Side-chain replacements in a minibinder for ALP1-like protein

The target is protein ALP1-like isoform X1 from Aculeata, or possibly one domain of it: MKKKKYASHYRNEKEFPGVIGAIDGSHIRIDKPTEDPNSYINRKQYFSLYIQGVANHNMKFLDVFVGYPGSVHDTRVFKNSPVRNDLHELCRDNYYLLGDSAYPCLKQLIVPFKDNGYLTHAQRNFNQKLSSCRVIIENAFGCLKQQFRQLYYFKLRDIVRMVRIIHACYVFHNMANAGEI

The starting minibinder is: MTEEEYKALKDLAELWLENNGLPNIPEEDYEPILEKTDKNYYLYVRFKDEDTGKIKEVQILKIKRR

Co-folded model of the target and the binder:
Amino acid sequence: MKKKKYASHYRNEKEFPGVIGAIDGSHIRIDKPTEDPNSYINRKQYFSLYIQGVANHNMKFLDVFVGYPGSVHDTRVFKNSPVRNDLHELCRDNYYLLGDSAYPCLKQLIVPFKDNGYLTHAQRNFNQKLSSCRVIIENAFGCLKQQFRQLYYFKLRDIVRMVRIIHACYVFHNMANAGEI
Amino acid sequence: MTEEEYKALKDLAELWLENNGLPNIPEEDYEPILEKTDKNYYLYVRFKDEDTGKIKEVQILKIKRR
């Protein structure tokens, strides 16, 4: 329902020429791992793995980077992620990703204008459309987490296995999302 | 299905078997089965039950189709 409204609102490619997707991060709740559990406690005081994803407007993941413990700050994850180094290959010269304000503004990574009270109408409209992209990637993360929870019934405690499961879940998510089209 | 997609489903099947008391089953002795309906994708693992000699299929995962 919201995707239908967003798609209708977002159809004007001239306002976002060359945008291929949005980047964001999320915490996937896990049980206390057997090794080094304190590294996995995030700021909200639960054990998690941090996942960074790039998703397009159809909720398809173009990239997923998982394996960082929940205690790591999300700005550090981007700096060390393969997608940061591979932006040129993913986006080439004419394409871009959108991020929220936590991400650096780069040639191929566009973030909201800072709201200092003097934003033009065009700048506010740009920020609103970018915010709408966050909803789509948040929903994609929700679907991924639901899949992971279906498999978490047996309380996996090994980080390597959890990362393998998360990776497979994102592939399966993309199969289900793409198979309609 | 692509090779990457099959490998991911195979990996899920392996991990499910390990978690359910069937570790280290050779790759040739189980397979992932994908079933789609109008509304859902289902993933099963298919393997031979050594006790009965019958093929078993067990649901691993269900997700909504888009």

All structures and binding outcomes here are predicted by computation, and none has been measured.

Binder Leu12, in the first helix, rests against target Ala168. Is Leu12→Lys predicted to weaken or strengthen the binder's grip? It weakens it greatly, and the starting design remains the parent sequence. The mutant cannot be placed reliably on the target, probably because lysine brings a charge into a nonpolar patch.

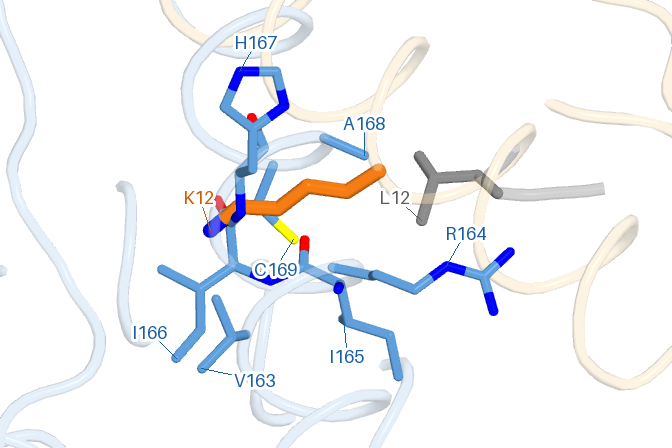
Leu12→Lys laid onto the parent's pose near target Arg164, Ile165 and Ala168, with the old side chain gray, the new one orange and target residues blue. These views use one predicted model apiece and draw its polar contacts as dashes; a bond that most other predictions lack is treated as absent in the text.

Binder Leu43, in the second strand, touches target Phe172. Is the Leu43→Trp mutant expected to bind worse? Yes, far worse, so leucine stays. No dependable bound arrangement emerges, which suggests that the bulky indole ring has no room here.

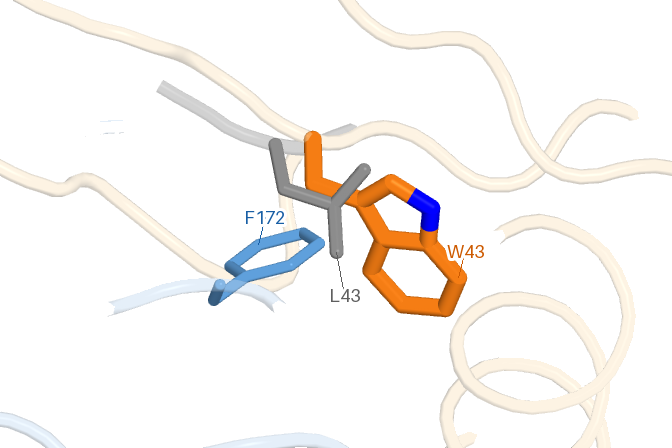
Leu43→Trp beside target Phe172.

Does Leu12→Met, which changes the binder's contact with target Ala168, lose predicted affinity? No, it gains affinity and becomes the parent sequence. The binder shifts, bringing its Met12 and Ala8 against target Phe172, its Glu4 against Val171 and its Leu15 against Leu156. Binder Leu9, Asn19 and Leu34 lose touch with target Met175, Phe154 and Phe172, respectively. Methionine is flexible like lysine but uncharged, which may let the helix settle better on this nonpolar surface.

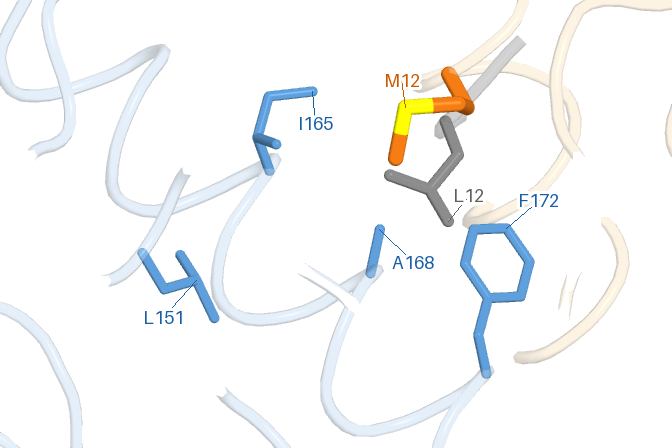
Leu12→Met among target Leu151, Ile165, Ala168 and Phe172.

Binder Tyr41, in the second strand, now lies against target Met175 and Ala176. Would Tyr41→Asp give a better predicted binder? No, a worse one, and tyrosine is kept. Aspartate makes no lasting target contact. Binder Ile63 also leaves target Gln147 and Phe148, although new contacts appear elsewhere, including hydrogen bonds to target Tyr170 and Gln147. A short, charged side chain probably cannot cover the nonpolar surface that the ring does.

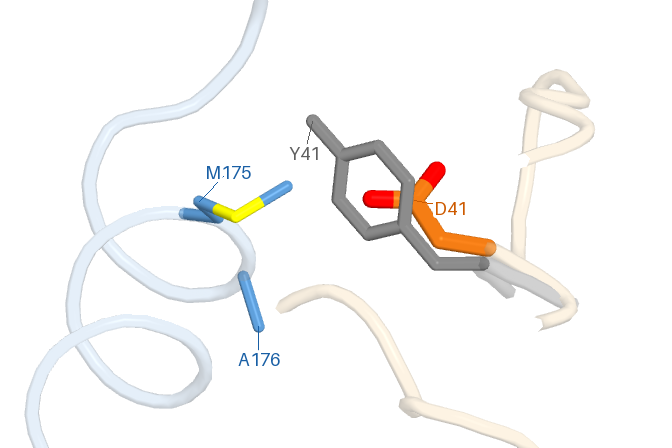
Tyr41→Asp with target Met175 and Ala176.

Binder Glu5, in the first helix, leans on target Val171 and Met175. Suppose Glu5→Trp is introduced: what happens to binding? It is predicted to weaken sharply, so the parent sequence stands. Tryptophan keeps the contact with Met175 but loses Val171. Its broad, rigid ring may fit poorly here, though that loss alone hardly explains so large a drop.

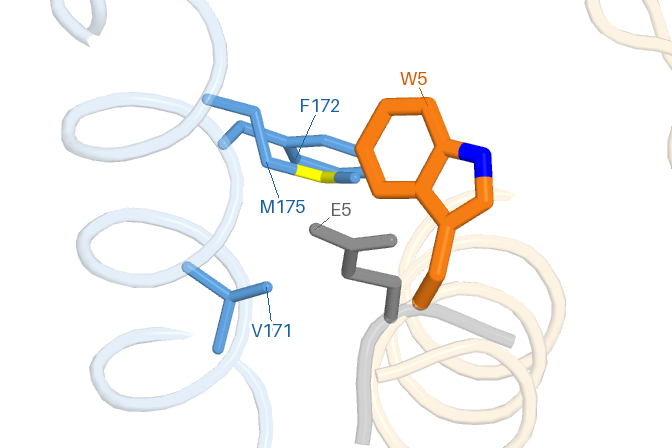
Glu5→Trp with target Val171, Phe172 and Met175.

While binder Glu5 touches target Val171 and Met175, binder Lys36, in the first strand, has no stable partner on the target. Does Glu5→Ile/Lys36→Glu weaken or strengthen the modelled grip? It strengthens it, and both replacements enter the parent sequence. Ile5 touches the same target residues, and Glu36 makes no regular contact. A compact hydrophobic side chain plausibly suits this patch better than glutamate or tryptophan, but neither replacement is tested alone, so neither can take the credit.

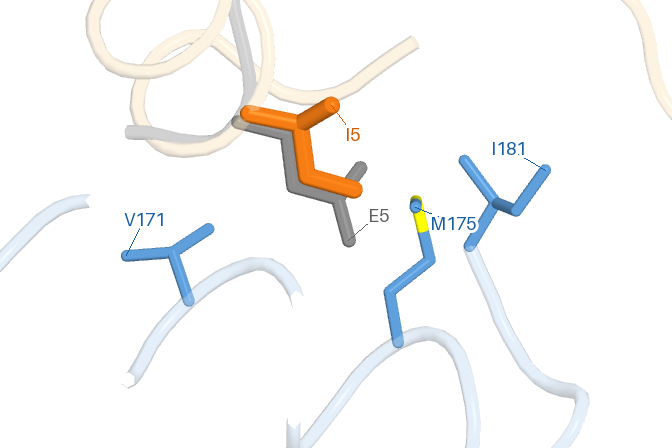
Glu5→Ile with target Val171, Met175 and Ile181.

Binder Glu3, at the beginning of the first helix, makes no persistent target contact. Is the Glu3→Pro mutant predicted to bind worse? No, about equally, and it is not carried forward. Proline also stays clear of the target. It is often tolerated in a helix's first turn, where its missing backbone hydrogen matters little, and that may apply here.

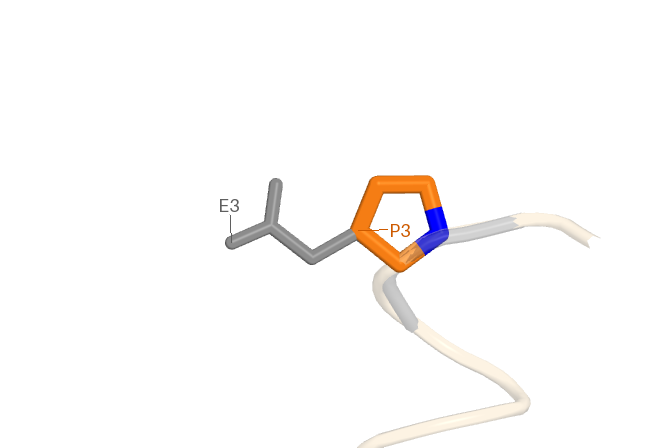
Glu3→Pro, with no target residue near enough to draw.

Binder Ile60, in the third strand, does not steadily engage the target. Does Ile60→Leu lose computed affinity? Yes, affinity is lost, and isoleucine stays. Leucine does not engage the target either, and binder Met12 even gains contact with target Ala168, so the contacts do not explain the loss. Isoleucine's branching near the backbone may support the strand better.

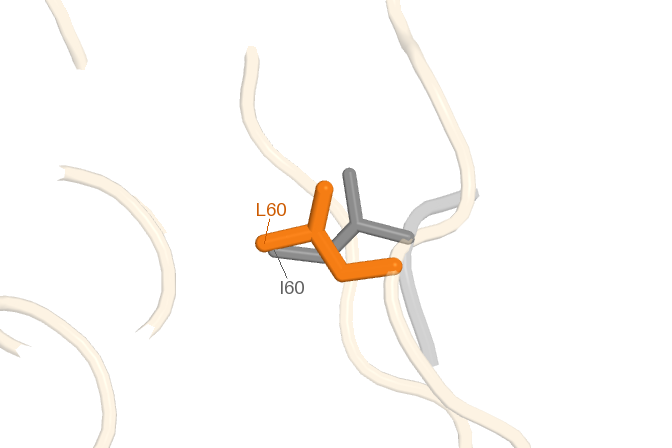
Ile60→Leu, with no target residue within drawing range.

Binder Ala13 lies in the first helix without a regular target contact. Would Ala13→Gly make a better binder than the parent sequence? No, it is predicted to make a worse one and is dropped. Glycine adds no contact, and binder Ile5 slips off target Val171. Its flexible backbone probably loosens the helix that presents the binding side chains.

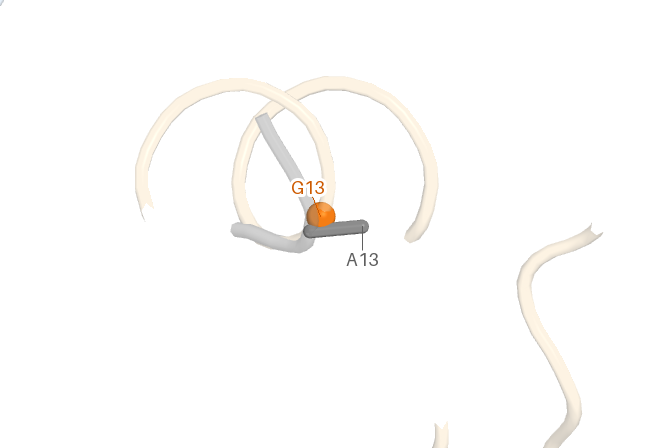
Ala13→Gly, with no target residue close enough to show.

Binder Asp11, in the first helix, presses against target Arg164 and forms a salt bridge with it. What happens to binding if Asp11→Gln is introduced? Little change is predicted, and aspartate is retained. Glutamine only grazes target Arg164 and Ala168. Binder Met12 gains target Ala168, binder Leu15 trades target Leu156 for Arg161, and binder Lys7 no longer sits near the like charge of Arg164. These changes may offset the lost salt bridge, or the bridge may contribute little.

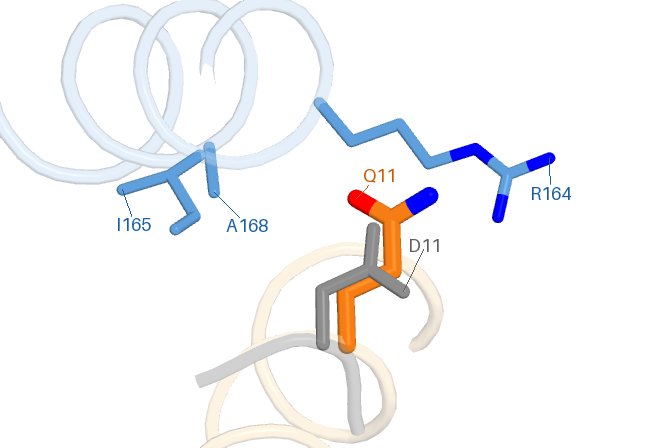
Asp11→Gln with target Arg164, Ile165 and Ala168.

In the current parent sequence, binder Leu43 no longer holds a target contact. Does Leu43→Val weaken or strengthen the predicted grip? It strengthens it, and the mutant becomes the parent sequence. Valine has no steady contact either, but binder Met12 gains target Ala168, binder Lys7 moves away from target Arg164, and binder Leu15 leaves target Leu156. The benefit is probably indirect: a smaller residue that favors strands may help the binder pack, consistent with tryptophan's poor showing here.

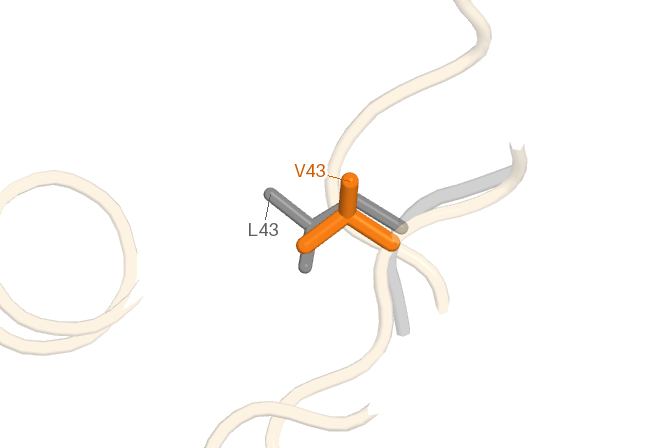
Leu43→Val, with no target residue near enough to draw.

In the binder's third strand, Lys62 brushes target Gln147, while Ile63 nestles against target Gln147, Phe148 and Phe172. Is Lys62→Glu/Ile63→Val expected to bind worse? Yes, worse, and neither replacement is kept. Both new residues retain the old partners, so the contacts offer no explanation. The charge reversal, the smaller hydrophobic side chain or both could be responsible.

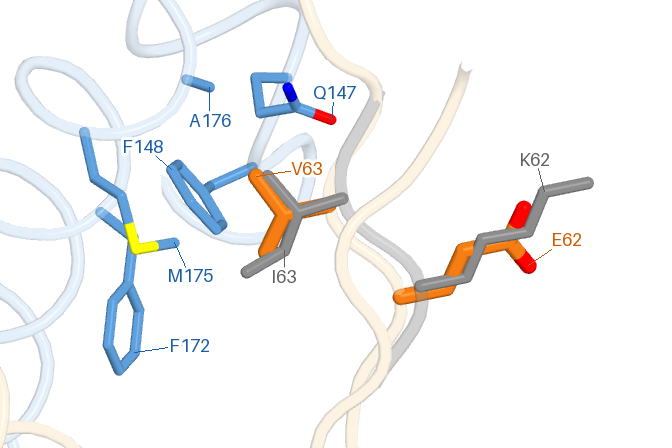
Lys62→Glu/Ile63→Val with target Gln147, Phe148, Phe172, Met175 and Ala176.

Binder Tyr41 now covers target Met175, Ala176 and Ile181. Does Tyr41→Trp lose predicted affinity? Yes, it does, so tyrosine remains. Tryptophan holds only Met175. Binder Asp11 gains packing against target Arg164 and binder Glu14 a salt bridge to target Arg161, but binder Lys7 again approaches the positive Arg164. Since aspartate also does worse, this site seems to suit tyrosine's particular size and shape.

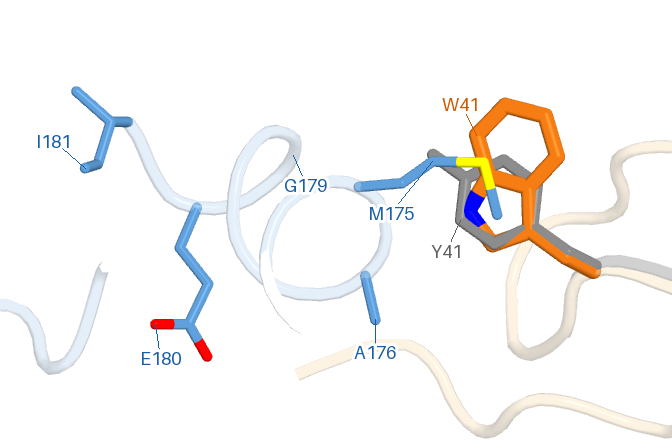
Tyr41→Trp with target Met175, Ala176, Gly179, Glu180 and Ile181.

Binder Lys10, in the first helix, has no lasting target contact. Would Lys10→Asp yield a better modelled binder? No, a worse one, and lysine stays. Aspartate makes no contact either, leaving the loss unexplained at the interface. It is a poor helix former and may also repel binder Asp11 and Glu14.

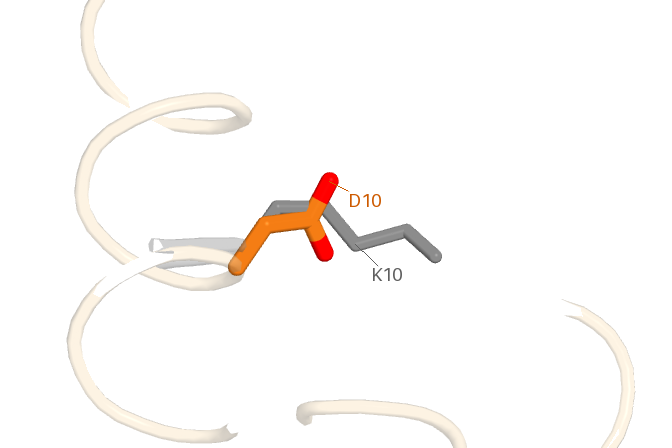
Lys10→Asp, with no target residue within drawing range.

Binder Glu27 sits in a loop with no stable hold on the target. Suppose Glu27→Lys is made: how does binding respond? The prediction hardly changes, and the parent sequence is kept. Lysine finds no target partner, and binder Arg66 loses its packing against target Asn177. This loop position probably tolerates either charge.

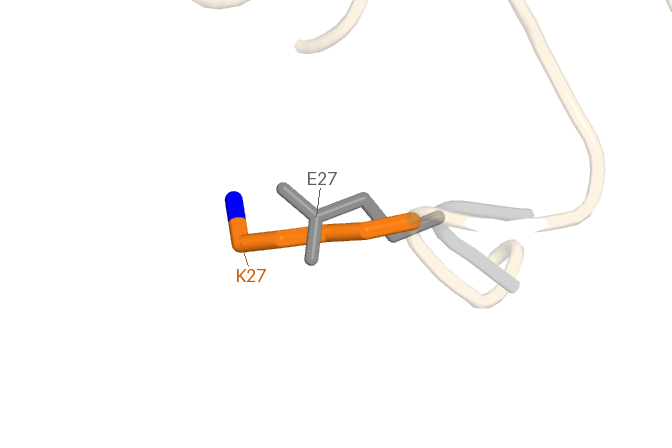
Glu27→Lys, with no target residue close enough to show.

The best design carries Glu5→Ile/Leu12→Met/Lys36→Glu/Leu43→Val, has a confidently modelled interface and is predicted to bind far better than the start: MTEEIYKALKDMAELWLENNGLPNIPEEDYEPILEETDKNYYVYVRFKDEDTGKIKEVQILKIKRR

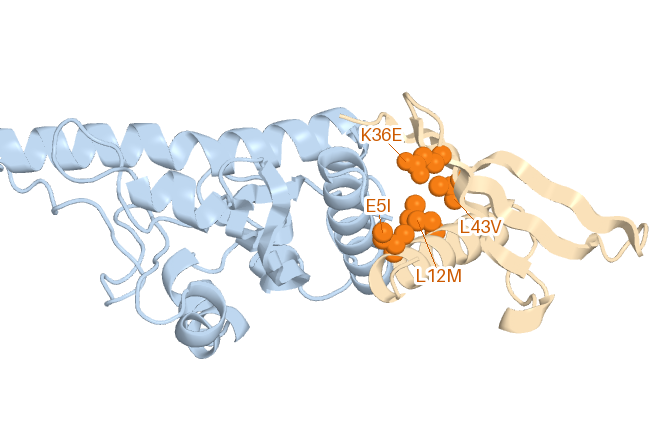
The whole final complex, with the target pale blue, the binder pale orange and side chains that differ from the start as orange spheres.

The predictions favor a binder that covers the target's nonpolar surface at Ile165, Ala168, Val171, Phe172, Met175 and Ala176 with well-fitted hydrophobic side chains. The binder's first helix supplies Ile5, Ala8, Leu9, Met12 and Leu15, with flexible, uncharged methionine the best residue tried at position 12. Its strands supply Tyr41, preferred over aspartate and tryptophan, along with Leu34, Leu61 and Ile63, while a small valine suits position 43 without touching the target.

Around this patch, binder Asp11 and Glu14 pair with target Arg164 and binder Glu18 with target Arg161, although Asp11 can give way to glutamine and the others are untested. Binder Lys64 and Arg66 add hydrogen bonds to target Gln147, Ala176 and Asn177. The predictions argue against lysine at binder position 12, aspartate at 41, and tryptophan at 5, 41 or 43. They also favor keeping binder Lys10, Ala13 and Ile60, which probably support the fold behind the interface.